# Substitutions in a minibinder against a VRR-NUC domain-containing protein

The target is a VRR-NUC domain-containing protein.

Target sequence: MTPAALLRLMTRPFLAPTLKLGPEDRICIEFANRLRAWTLEGRPVAVWSHIGNEIGGGTKNANIRYAIAKALGMITGASDYVFLWPGGSAALEAKAPKGVQTAGQTDFEAWCTARGVPYRIMRSADEGEAILREMGVLK

Starting binder sequence: SRNFKSIEEVLEALLEGVENGESSDELVEIMNDGLGLIAEAIAKGAENPYLAVALIYITQLIISDEFSEEDRELVRDAVREQIEMLRQ

The structures and binding effects described here are computed predictions, not measurements.

## Design 1: Y57H

Following Y57H, predicted affinity increases relative to the starting binder. Like tyrosine, His57 in binder helix 3 contacts target Leu9, Met10 and Ser49 and hydrogen-bonds to the Trp48 backbone. The smaller ring may let the helix settle closer, since binder Val53, Gln60 and Leu61 now reach target Trp48, Ser49 and Arg12, respectively. Y57H is carried forward.

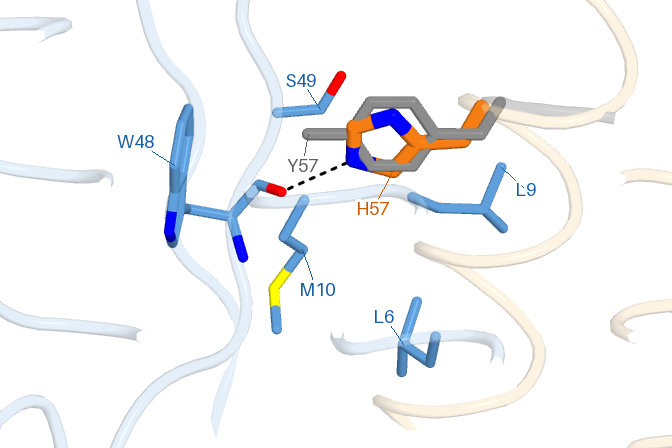
Y57H beside target Leu9, Met10, Trp48 and Ser49, with the old side chain gray, the new one orange and target residues blue. These views use one predicted model apiece and draw its polar contacts as dashes; a bond that most other predictions lack is treated as absent in the text.

## Design 2: L35F+A39E+L61I

The model estimates that L35F+A39E+L61I greatly diminishes binding. Previously, Leu35 in binder helix 2 lies against target Ile64 and Ala67, Ala39 grazes Ala67 and Ala71, and Leu61 meets Arg12. The variant cannot be placed reliably. Added bulk and charge may suit this nonpolar target helix poorly, but no single substitution can be blamed.

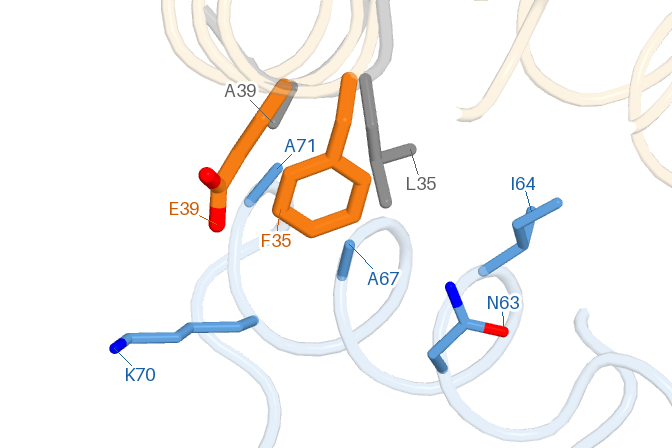
L35F and A39E, overlaid on the earlier pose, near target Ile64, Ala67 and Ala71.

## Design 3: Y50Q+A54L+T59F

For the Y50Q+A54L+T59F variant, binding probably deteriorates sharply, and its position on the target is uncertain. All three sites lie in binder helix 3. Tyr50 normally covers target Thr2, Pro3, Leu6 and Val47 and hydrogen-bonds to the Met1 backbone. Ala54 skims Leu6 and Leu9, and Thr59 meets Ile68. Losing the ring or crowding the smaller sites could each contribute.

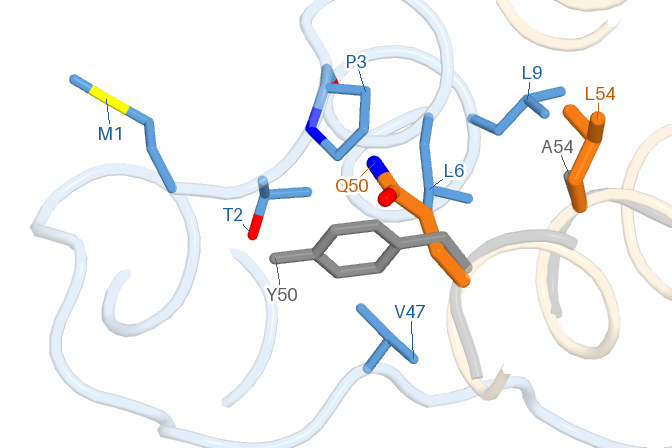
Y50Q and A54L, overlaid on the earlier pose, near target Met1, Pro3, Leu6 and Leu9.

## Design 4: E81Y

Consider E81Y, which is predicted to worsen binding severely. Glu81 in binder helix 4 touches target Pro3 and Ala5 and hydrogen-bonds to the backbone of Ala4, Ala5 and Leu6. Backbone NH groups at the start of a helix are good partners for a carboxylate. Tyrosine presumably cannot cap them this way, and no dependable complex emerges.

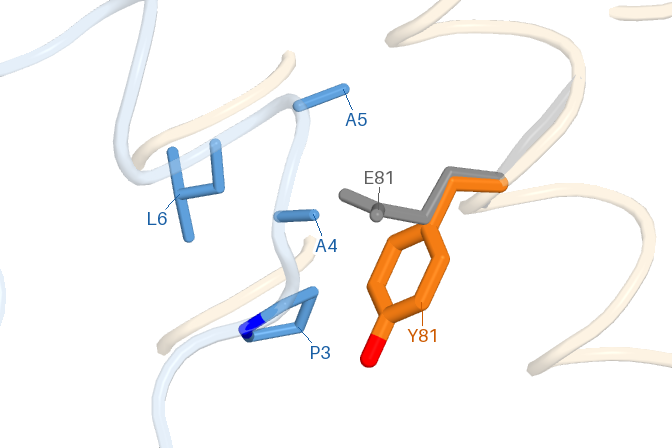
E81Y, overlaid on the earlier pose, beside target Pro3 through Leu6.

## Design 5: L61F+L74I+E81M

Given L61F+L74I+E81M, the model expects greatly diminished binding, with no trustworthy arrangement of the partners. Binder Leu61 originally contacts target Arg12, and Leu74 contacts Arg8 and Leu9. Methionine removes the Glu81 carboxylate, which could suffice to explain the loss, although the other substitutions may contribute.

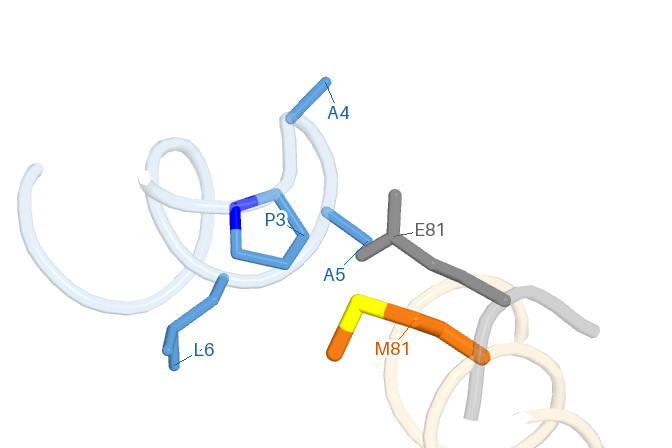
E81M beside target Pro3 through Leu6.

## Design 6: L35I+D77K+A78E

The predicted outcome of L35I+D77K+A78E is a large loss of binding, again without a credible placement. Lysine replaces binder Asp77, the salt-bridge partner of target Arg8, inviting repulsion. Glutamate puts charge where Ala78 meets target Leu9, and isoleucine reshapes the side chain facing Ile64 and Ala67. These effects cannot be separated.

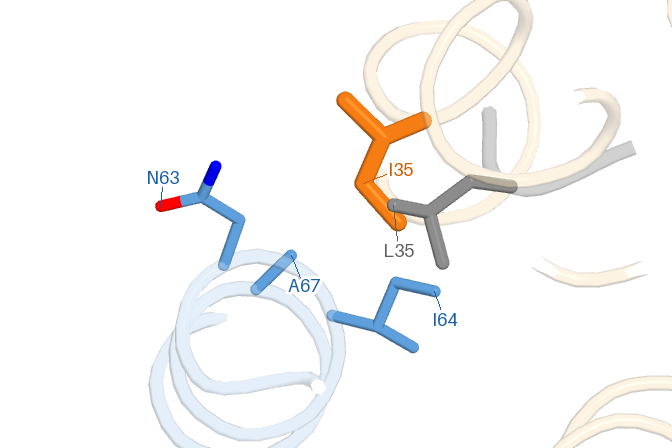
L35I near target Asn63, Ile64 and Ala67.

## Design 7: P49G

Predicted affinity decreases after P49G. Pro49 in binder helix 3 rests against target Leu84, Trp85 and Pro86, whereas glycine only brushes Val47 and Leu84. Binder Ala46 also loses its backbone hydrogen bond to target Gly87. Proline probably supplies both nonpolar surface and local rigidity. The best design so far still carries only Y57H.

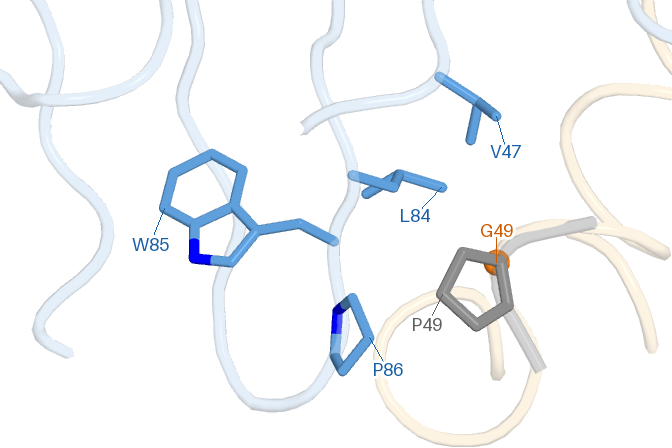
P49G near target Val47, Leu84, Trp85 and Pro86.

## Design 8: A43Q

The model estimates that A43Q leaves binding essentially unchanged. Either side chain at this site in binder helix 2 touches target Ala71, and the added amide finds no hydrogen-bond partner on the target. Alanine stays.

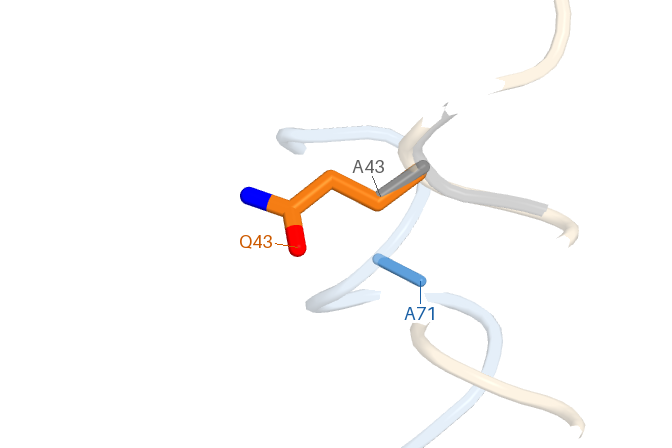
A43Q beside target Ala71.

## Design 9: I42Y

For the I42Y variant, binding probably improves. Ile42 in binder helix 2 contacts target Ile68, Ala71 and Leu72, while tyrosine keeps only Leu72. Further along the helix, binder Asp25 switches its salt bridge from target Lys60 to Arg65, Ser24 hydrogen-bonds to Arg65, and Val28 moves from Asn61 to Ile64. Binder Met31 leaves Ile64. The ring may therefore help by repositioning the helix. I42Y joins Y57H in the best design so far.

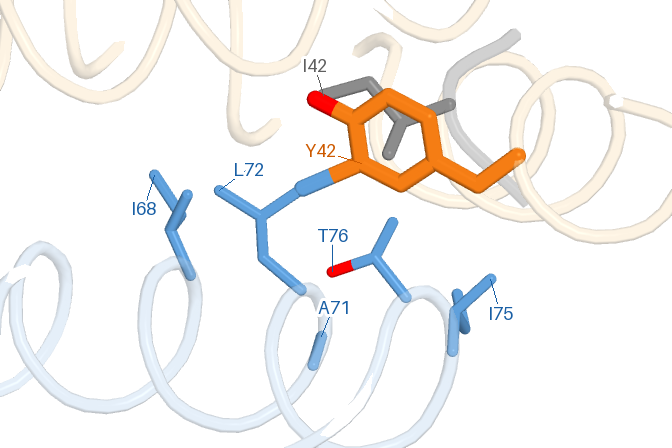
I42Y near target Ile68, Ala71 and Leu72.

## Design 10: V53I

Consider V53I, which is expected to leave binding much as it is. Both branched side chains in binder helix 3 cover target strand residues Val47, Trp48 and Leu84. Binder Ile63 gains contact with target Met74 while Ile56 loses Ser49. The extra carbon seems tolerated, but is not adopted here.

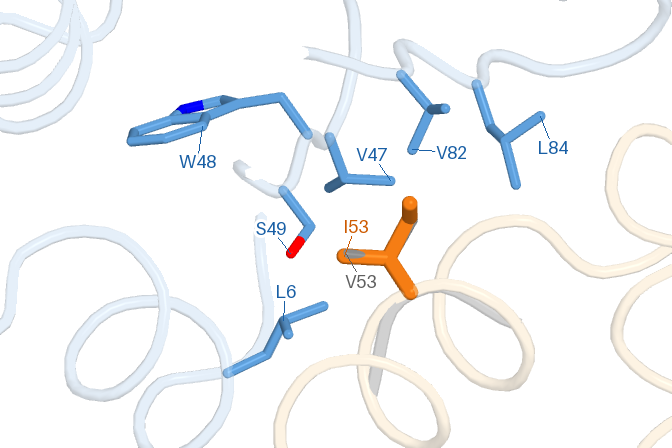
V53I near target Val47, Trp48 and Leu84.

## Design 11: N32Y

Given N32Y, the model expects essentially unaltered binding. Asn32 in binder helix 2 touches target Ile64, and tyrosine extends to Ile68 as well. The broader contact brings no evident benefit, so asparagine remains.

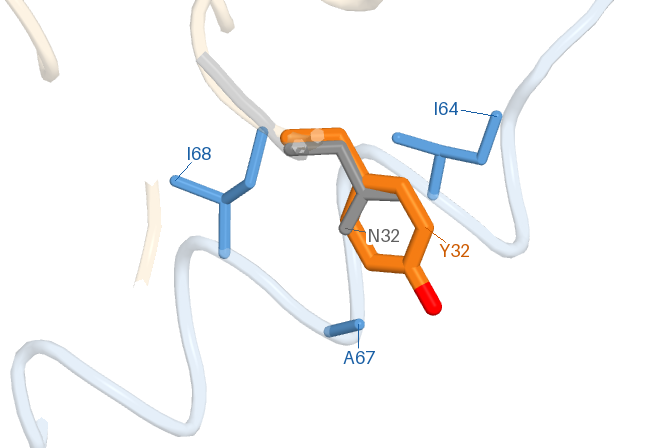
N32Y near target Ile64, Ala67 and Ile68.

## Design 12: A46P+V53I+M85N

The predicted outcome of A46P+V53I+M85N is a gain in binding. Binder Pro46 preserves alanine's contacts with target Gly87 and Gly88, including the backbone hydrogen bond to Gly87. Ile53 keeps valine's partners, while Asn85 largely gives up methionine's contact with target Pro3. Elsewhere, binder Val28 regains target Asn61, and Asp65 hydrogen-bonds to the Gly57 backbone.

Proline might stiffen the end of helix 2, but the credit cannot be assigned, and V53I alone makes little difference. All three enter the best design so far.

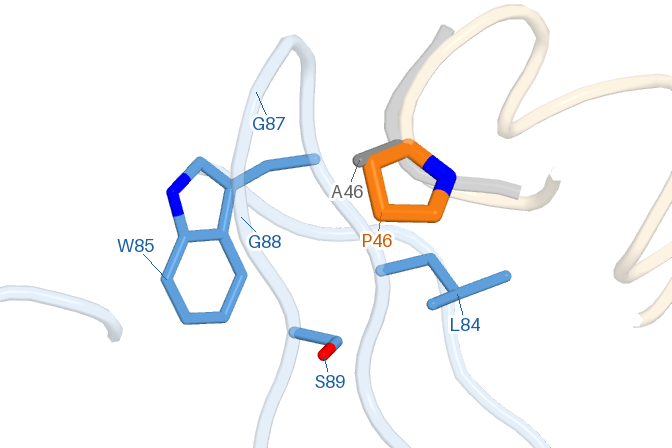
A46P near target Leu84, Trp85, Gly87 and Gly88.

## Design 13: Y42L

With the best design so far as reference, predicted affinity decreases following Y42L. Binder Tyr42 now only grazes target Leu72 and Val82, whereas leucine sits against Ile68 and Ala71. However, binder Ser24 loses its hydrogen bond to target Arg65, and Asp25 leaves Asn61 and returns to Lys60. Closer local contact apparently comes with a less favorable helix position.

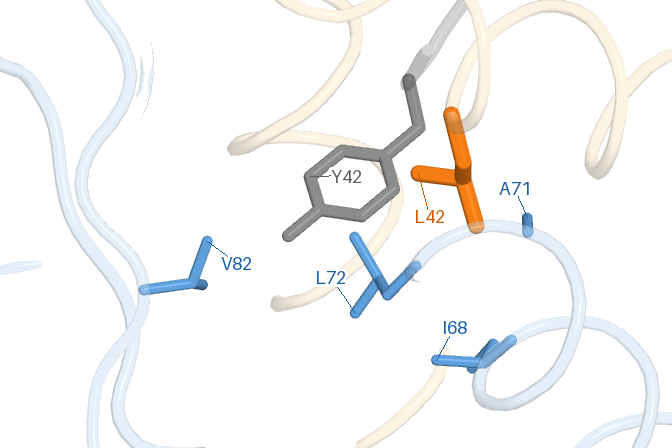
Y42L near target Ile68, Ala71, Leu72 and Val82.

## Design 14: R2Y+V18A+Y42I

The model estimates that R2Y+V18A+Y42I diminishes binding. Binder positions 2, in a loop, and 18, in helix 1, have no lasting target contact before or after. Ile42 meets target Ala71 and Leu72, while binder Ser24 and Asp25 shift as they do with leucine. This implicates position 42 without isolating it, and the set is dropped.

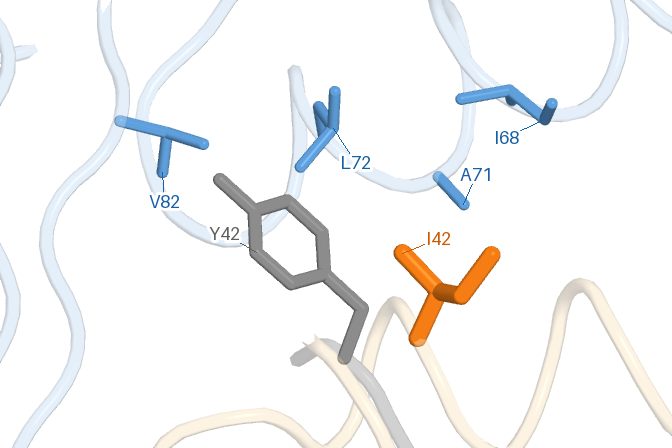
Y42I near target Ile68, Ala71, Leu72 and Val82.

## Design 15: D65S

For the D65S variant, binding probably persists nearly unchanged. Asp65, in a binder loop, touches target Gly56 and hydrogen-bonds to the Gly57 backbone. Ser65 instead forms a backbone-to-backbone hydrogen bond with target Glu54, which may compensate. Aspartate is retained.

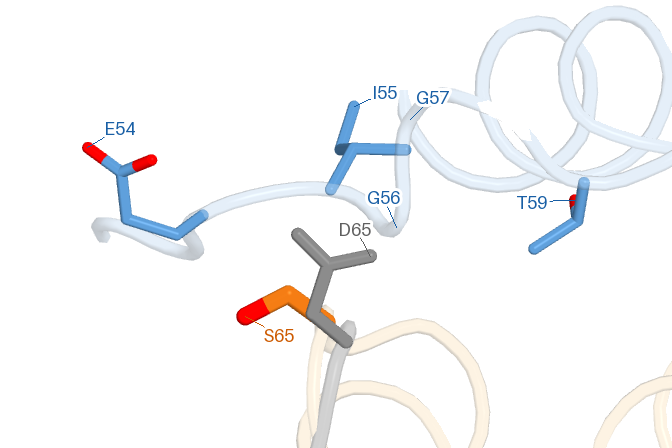
D65S near target Glu54, Gly56 and Gly57.

## Design 16: Y42I

Consider Y42I alone, which is predicted to worsen binding. Isoleucine restores contact with target Ile68, Ala71 and Leu72, yet binder Ser24 again loses target Arg65, and Asp25 trades Asn61 for Lys60. This substitution thus suffices for a loss, supporting the inference that tyrosine acts through helix placement. Tyr42 stays.

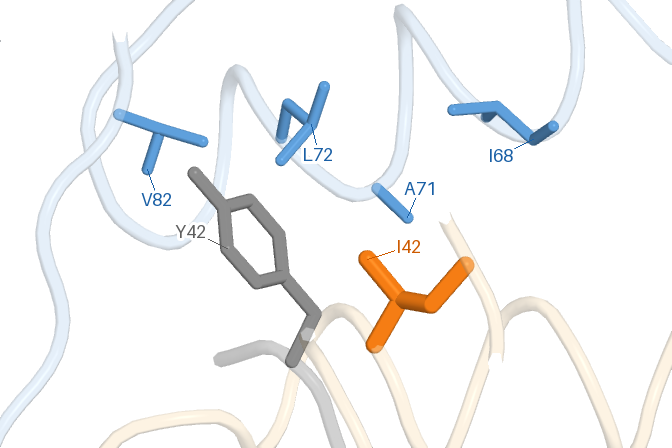
Y42I beside target Ile68, Ala71, Leu72 and Val82.

## The final design

The best overall is design 12, which carries I42Y+A46P+V53I+Y57H+M85N. Its modelled interface is confident, and its predicted binding is far better than that of the starting binder.

Final binder sequence: SRNFKSIEEVLEALLEGVENGESSDELVEIMNDGLGLIAEAYAKGPENPYLAIALIHITQLIISDEFSEEDRELVRDAVREQIENLRQ

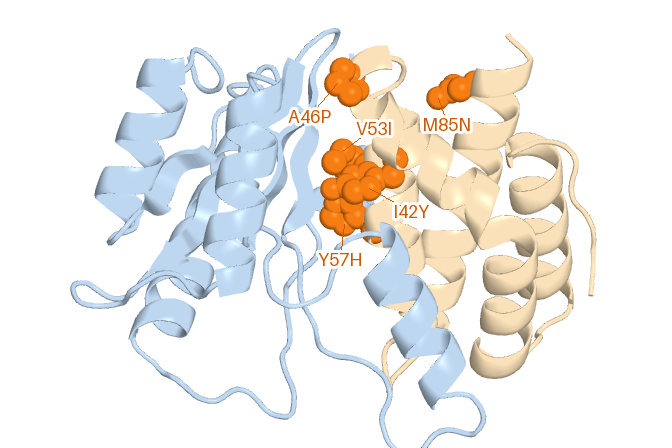
The final complex, with the target pale blue, the binder pale orange and side chains that differ from the start as orange spheres.

## What the predictions favor

The predictions favor glutamate at binder position 81, capping the target helix that begins at Ala4, and proline at 49, against target Leu84 through Pro86. Histidine is preferred to tyrosine at 57, beside target Leu9, Met10 and Trp48, while either valine or isoleucine suits 53. At 42, tyrosine outperforms leucine and isoleucine, apparently by positioning binder Ser24 and Asp25 toward target Arg65.

The final interface also relies on binder Tyr50 over target Pro3 and Leu6, Asp77 paired with target Arg8, and Leu35 against target Ile68 and Ala71. These are worth preserving, although they are altered only in combinations. Binder positions 32, 43 and 65 tolerate the alternatives tried.

The predictions argue against removing the carboxylate at 81, placing glycine at 49, or returning to leucine or isoleucine at 42. More tentatively, they discourage extra bulk or charge where small binder residues face the target's nonpolar helix surfaces.